Student: The target is a glyoxalase/bleomycin resistance protein/dioxygenase superfamily protein from Oxalobacteraceae.

Target sequence: MHAWLKPAIPKLASLNIERSVVFFEHLGFERVLVEPTVAMVSRGPVDIHFWLTSDASVPRATGCRVNVDDIEALYQEYLALDVVHPDDLLGDKAWGKREFSILDIDGNVLTFAAAIPAAA

Starting nanobody, numbered sequentially: QVQLVESGGGLVQAGGSLRLSCAASGFTSRFLILYWYRQAPGKEREWVAAIVSDGSIIRYADSVKGRFTISRDNAKNTVYLQMNSLKPEDTAVYYCNVLEVSARGPADDYWGQGTQVTVSA

The two are predicted to dock like this:
């Protein structure tokens, strides 16, 4: 019997656990576990973990990619929250995906991606 | 220009109430996360309550749940902390703190000067 892998869970660096959790709650995530040095939030099947650091350069260099079923709907939701990175608005990228990005409060980059729809 | 000004601190007997105010102006982003923190003598500053600027998310530290209420008045750009059933262990300097969220970089972090709350036995 071979083990079947499930989707990975990103671990993002946080300068302040409670602040990261509140920010992600505003993005539609739910808090699952919150402790002084670690937390977990989820939205649908997507889990994200946070770990505490005092080094501000770490979250500015980390991030993750998240696959999205209805990327246009998510984009409108996050655009209305004024969190979409102005240099990575929703668009079709050279590597064949439709994507946009946000920054969290500590500078982690989250990129949301979907397949480019077939032409009608 | 960002300005944070706290008021409403003072001396109160245990079981009493106080209402803290923080006048918060000069922000350019509509996405703010507004906090109350406190620091007792010889202790580290600790989080007390949070409210997102549209009111959608409100959170409290376990030590104050059921006793403290954070709120804001958008017309006055003011955040309040209603503190009821005060205990001597609530004695601290209370700080208003605002994170101004930016889509272009890490959030900007602003602190007020603090207001003293003293709860006598």
């Amino acid at each position: 019997m071979h083990a079947w892998l499930k989707p990975a869970i990103p671990k993002l660096a946080s300068l302040n656990i409670e602040r990261s959790v509140v920010f992600f709650e505003h993005l539609g995530f739910e808090r699952v576990l919150v402790e002084p040095t670690v937390a977990m939030v989820s939205r649908g099947p997507v889990d994200i973990h946070f770990w505490l650091t005092s080094d501000a350069s770490v979250p500015r260099a980390t991030g993750c990619r998240v696959n999205v079923d209805d990327i246009e709907a998510l984009y409108q939701e996050y655009l209305a929250l004024d969190v979409v990175h102005p240099d990575d608005l929703l668009g079709d990228k050279a590597w064949g995906k439709r994507e946009f990005s946000i920054l969290d409060i500590d500078g982690n980059v989250l990129t949301f991606a979907a397949a480019i729809p077939a032409a009608a | 220009q960002v300005q944070l000004v706290e008021s409403g601190g003072g001396l109160v007997q245990a079981g009493g109430s106080l209402r803290l105010s923080c006048a918060a102006s000069g922000f350019t982003s509509r996405f703010l996360i507004l906090y109350w923190y406190r620091q007792a003598p010889g202790k580290e500053r600790e989080w007390v309550a949070a409210i997102v600027s549209d009111g959608s998310i409100i959170r409290y530290a376990d030590s104050v749940k059921g006793r403290f209420t954070i709120s804001r008045d958008n017309a006055k750009n003011t955040v309040y902390l209603q503190m009821n059933s005060l205990k001597p262990e609530d004695t601290a300097v209370y700080y208003c703190n605002v994170l101004e969220v930016s889509a272009r970089g890490p959030a900007d972090d602003y602190w007020g000067q603090g207001t003293q709350v003293t709860v006598s036995a």

Tutor: All structures and binding outcomes here are predicted, not measured.

Student: Would Asp54Asn + Asp109Arg bind better or worse than the starting design?

Tutor: Far worse, by prediction. Binder Asp54 hydrogen-bonds to target His26, and Asp109 forms a salt bridge with target Arg19. The mutant has no reliable pose, plausibly because Arg109 would put like charges together.

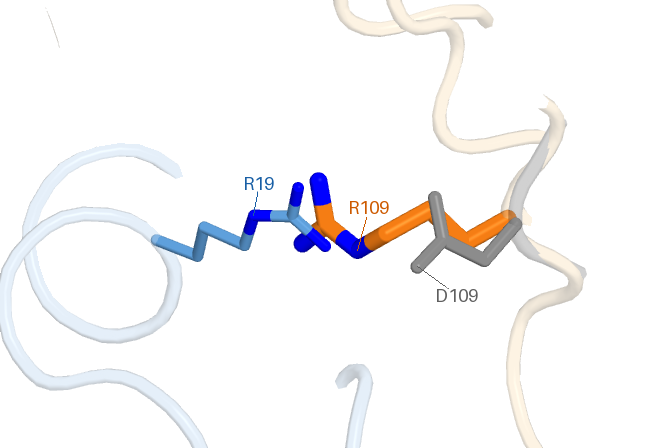
Asp109Arg overlaid on the earlier pose beside target Arg19, with the old side chain gray, the new orange and target residues blue. Only one of the repeated predictions is pictured each time, with dashes for its possible hydrogen bonds; the discussion ignores those that don't recur across predictions.

Student: Does Ile57Lys + Gly105Leu + Asp109Tyr improve recognition?

Tutor: No, predicted recognition worsens greatly, with no dependable placement. Tyrosine cannot replace the salt bridge to target Arg19, though disturbing Ile57's packing on target Glu25 and His26, or enlarging Gly105, could also matter.

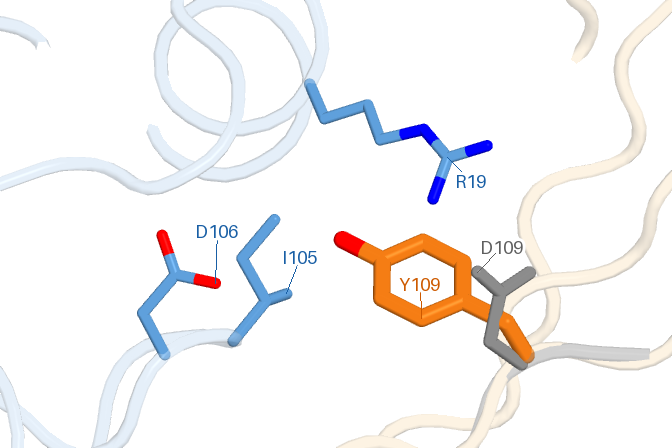
Asp109Tyr overlaid on the earlier pose, with target Arg19, Ile105 and Asp106.

Student: How do you rate Arg30Lys + Ile57Val + Ala103Gly?

Tutor: Beneficial, most likely, so it becomes the working design. Lys30 packs against target Asp82, which arginine only grazed, and hydrogen-bonds to the target's Ala80 backbone. Val57 keeps isoleucine's contacts, Gly103 merely brushes target Val83, where alanine packed, and binder Asp54 loses its hydrogen bond. Lysine's new contacts may help, but no mutation is tested alone.

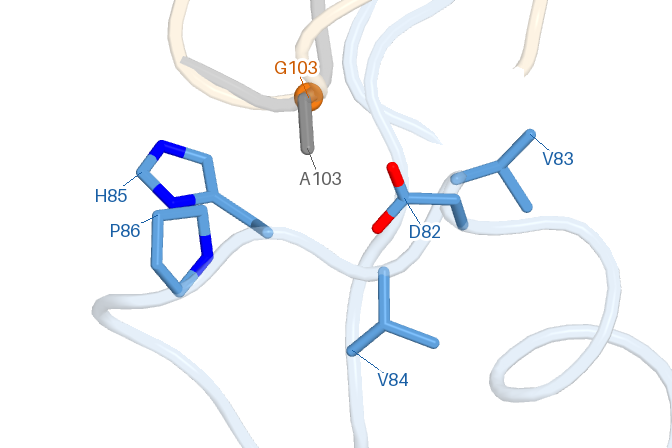
Ala103Gly beside target residues Asp82 through Pro86.

Student: Would Ser102Gly + Gly103Val bind better or worse than the working design?

Tutor: The prediction is far worse. Position 102 loses its faint touch on target Asp82, yet Val103 packs on target Val83 and Pro86, and binder Arg104 gains a salt bridge with target Asp87. The contacts don't explain the drop.

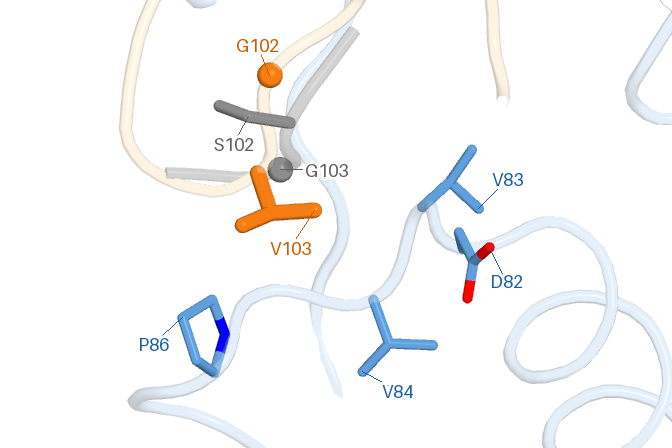
Ser102Gly + Gly103Val with target Asp82, Val83 and Pro86.

Student: Does Asp54Glu + Leu99Thr improve recognition?

Tutor: No, it is expected to worsen sharply, and no convincing pose emerges. Asp54 only skims target His26, whereas Leu99, in CDR3, rests against target Arg19. Shorter, polar threonine may cover that arginine's hydrocarbon stem poorly.

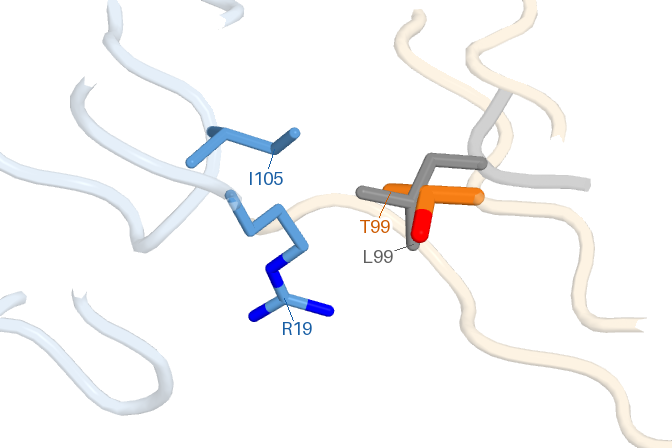
Leu99Thr with target Arg19 and Ile105.

Student: What is your rating of Phe31Ile + Leu99Gly?

Tutor: Very harmful, most likely, with the pose again unresolved. In CDR1, Phe31 lies against target Phe23, His26 and Val83, where isoleucine may fit differently. Glycine removes the side chain covering target Arg19, another hint that Leu99 matters.

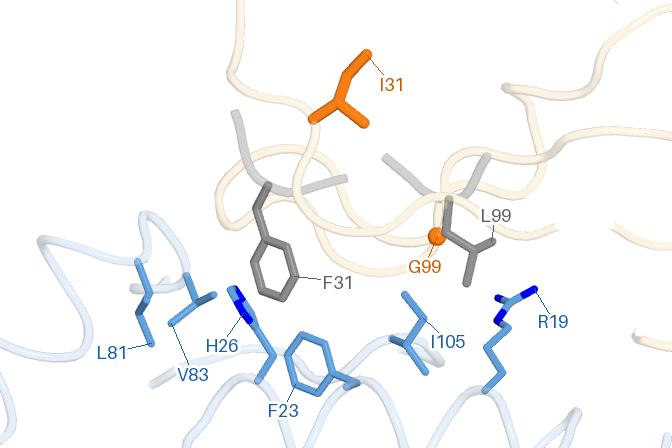
Phe31Ile + Leu99Gly with target Arg19, Phe23, His26 and Val83.

Student: Is Phe31Leu + Ser102Thr better or worse?

Tutor: Better in the prediction, and it is now the working design. Leu31 retains only target His26 from phenylalanine's partners, Thr102 makes no lasting contact, and binder Ile33 lets go of target Val22. The contacts leave this gain unexplained.

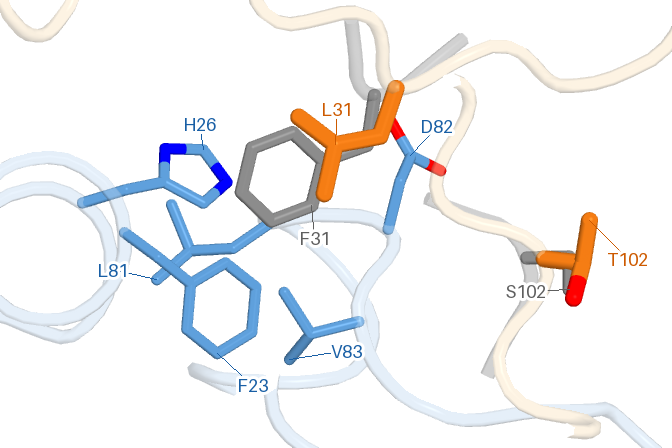
Phe31Leu + Ser102Thr with target Phe23, His26, Asp82 and Val83.

Student: Does Tyr35Arg + Arg104Tyr improve recognition?

Tutor: No, modelled recognition falls steeply, and the binder sits differently. Tyr35 packed on target Arg19, while Arg35 pairs with target Asp82 and hydrogen-bonds to the Leu79 backbone. Position 104 moves from grazing target Leu103 to engaging Leu90 and Arg98. Repulsion between Arg35 and target Arg19 may disfavor the original pose.

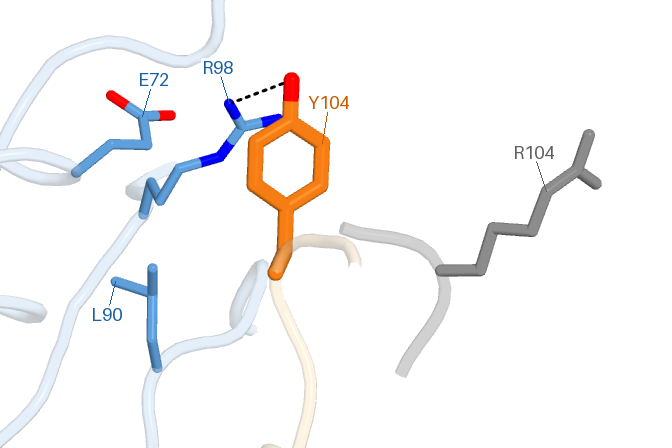
Arg104Tyr with target Glu72, Leu90 and Arg98, the old binder overlaid on the new pose.

Student: How about a rating for Lys30Asn + Arg59Val?

Tutor: Most likely very harmful, with no trustworthy pose. Asparagine may be too short to match Lys30's packing on target Asp82. Valine cannot keep Arg59's salt bridge with target Glu25, and removing a like charge near target Arg31 apparently doesn't compensate.

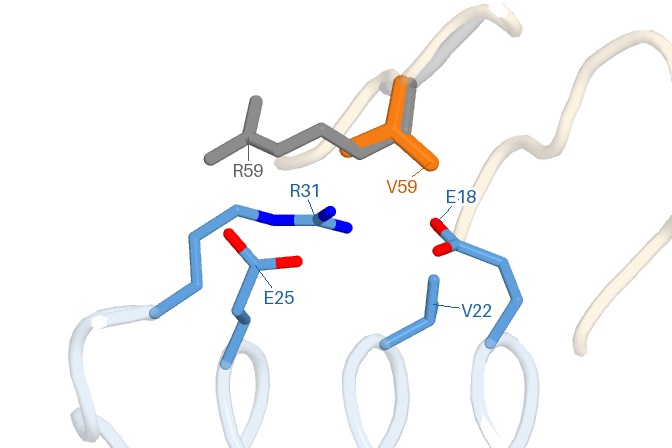
Arg59Val overlaid on the earlier pose, with target Glu25 and Arg31.

Student: Would Leu31Tyr + Val57Ile + Val101Ile bind better or worse?

Tutor: Worse, as predicted. Tyr31 keeps target His26, adds Leu81 and Asp82, and hydrogen-bonds to the Ala80 backbone. Ile101 packs on target Phe23 and His26, but Ile57 loses target Val22. Binder Ile33, Tyr37 and Val52 also lose packing on target Phe23, Arg19 and His26, respectively, so the extra bulk may unsettle existing contacts despite gains elsewhere.

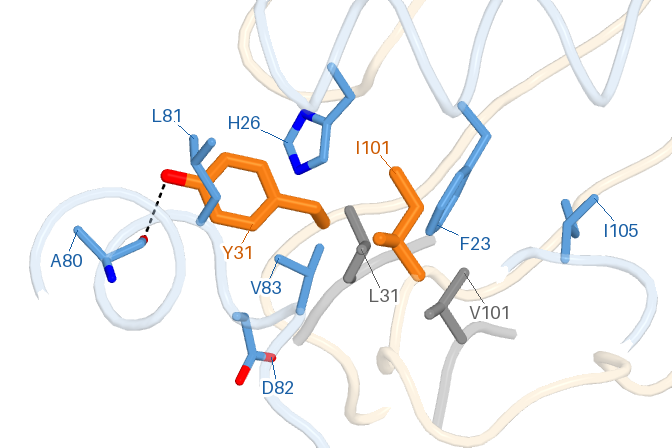
Leu31Tyr + Val101Ile with target Phe23, His26, Ala80, Leu81 and Asp82.

Student: Does Gly105Val + Pro106Tyr improve recognition?

Tutor: No, computed recognition is far poorer, and the placement is uncertain. Gly105 lightly touches target Leu103 and Asp104, and Pro106 nestles against target Arg60 and Asp106. Adding bulk while losing proline's rigidity could reshape CDR3.

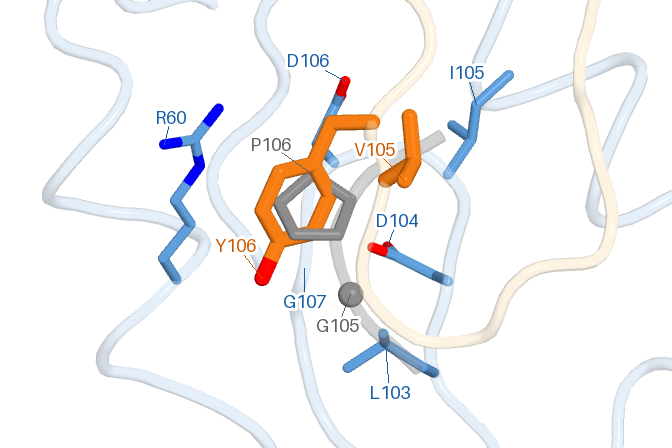
Gly105Val + Pro106Tyr with target Arg60, Leu103, Asp104 and Asp106.

Student: How would you rate Leu31Phe + Gly105Val + Asp109Glu?

Tutor: Strongly harmful, most likely. Phe31 adds packing on target Leu81 and Asp82, Val105 still only brushes the target, and Glu109 keeps the salt bridge. However, binder Tyr37 and Asn97 lose their hydrogen bonds to target Arg19. Longer glutamate may shift that arginine, suggesting that charge alone is not enough.

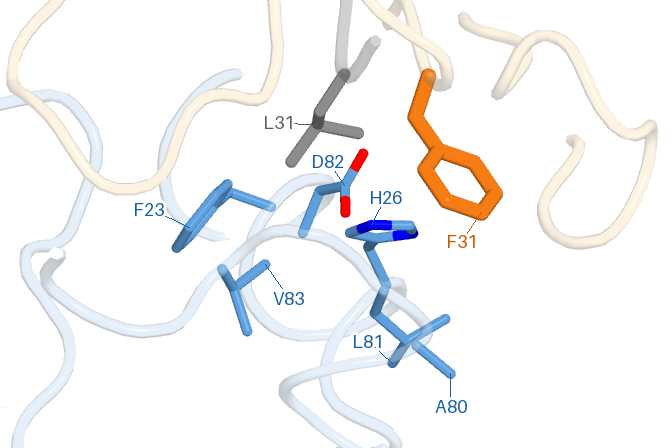
Leu31Phe with target His26, Leu81 and Asp82.

Student: Is Asn97Thr + Gly103Leu + Ala107Phe better or worse?

Tutor: It is predicted to be far worse, without a credible pose. Threonine may not reach target Arg19 as Asn97 does. Ala107 packs against target Ile105 and hydrogen-bonds to it backbone to backbone, a close approach that phenylalanine could obstruct. Leu103 might also crowd the loop.

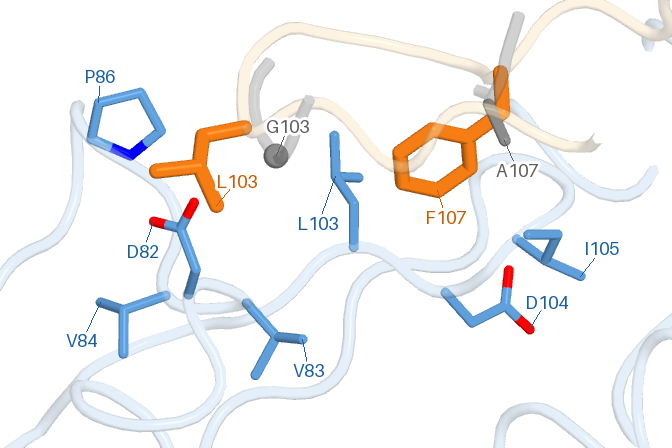
Gly103Leu + Ala107Phe with target Val83, Leu103 and Ile105.

Student: Does Asp54His + Gly105Ala improve recognition?

Tutor: Yes, predicted recognition improves, making this the working design. Asp54 hardly reached the target, whereas His54, in CDR2, packs on target His26, Leu81 and Asp82 and hydrogen-bonds to Asp82. Ala105 just grazes target Leu103. A ring that can donate a hydrogen bond plausibly suits this acidic spot, though alanine may contribute.

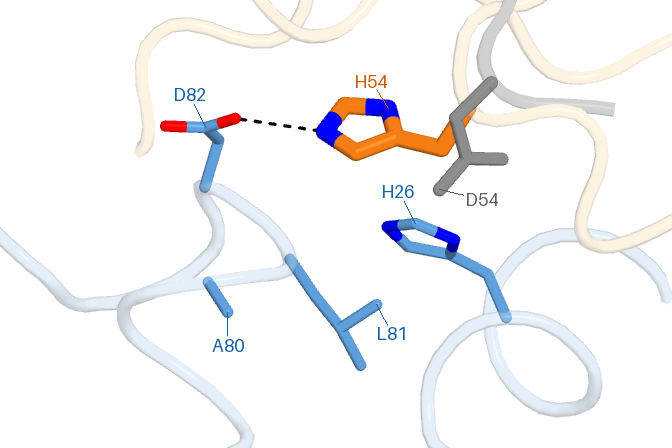
Asp54His with target His26, Leu81 and Asp82.

Student: How do you rate Ile33Val + Gly103Asn?

Tutor: Very harmful, most likely, and no firm pose appears. Valine could weaken Ile33's packing on target Phe23. Asparagine enlarges Gly103, which skims target His85, Pro86 and Leu103. Every mutant replacing this glycine fares badly, though always alongside other mutations.

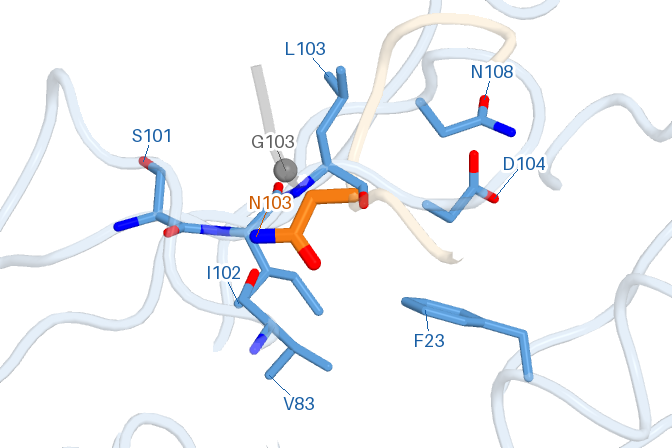
Gly103Asn overlaid on the earlier pose, with target Phe23, Val83 and Leu103.

Student: Which design is best overall?

Tutor: The one carrying Arg30Lys + Phe31Leu + Asp54His + Ile57Val + Ser102Thr + Ala103Gly + Gly105Ala. It is predicted to bind far better than the start, with a confidently modelled interface.

Final sequence: QVQLVESGGGLVQAGGSLRLSCAASGFTSKLLILYWYRQAPGKEREWVAAIVSHGSVIRYADSVKGRFTISRDNAKNTVYLQMNSLKPEDTAVYYCNVLEVTGRAPADDYWGQGTQVTVSA

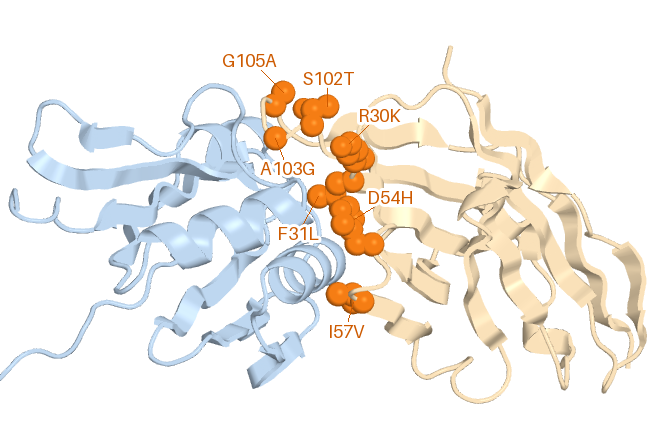
The final complex, with the target pale blue, the binder pale orange and side chains differing from the start as orange spheres.

Student: What does this target want from a binder?

Tutor: The predictions favor surrounding target Arg19 with a short acid at binder position 109, hydrogen-bonding partners at Tyr37 and Asn97, and packing from Tyr35 and Leu99. Along the target's Val22 to His26 stretch, they favor aliphatic side chains at binder positions 31, 33, 52 and 57, with Arg59 pairing with target Glu25. Binder Lys30 and His54 suit target Asp82, while Pro106 and Ala107 fit against target Asp106 and Ile105.

They disfavor new positive charge near target Arg19, shrinking binder Leu99, and bulk at binder positions 103 and 105 to 107. Since the mutations come in groups, each preference is an inference, and extra contacts alone do not guarantee better predicted binding.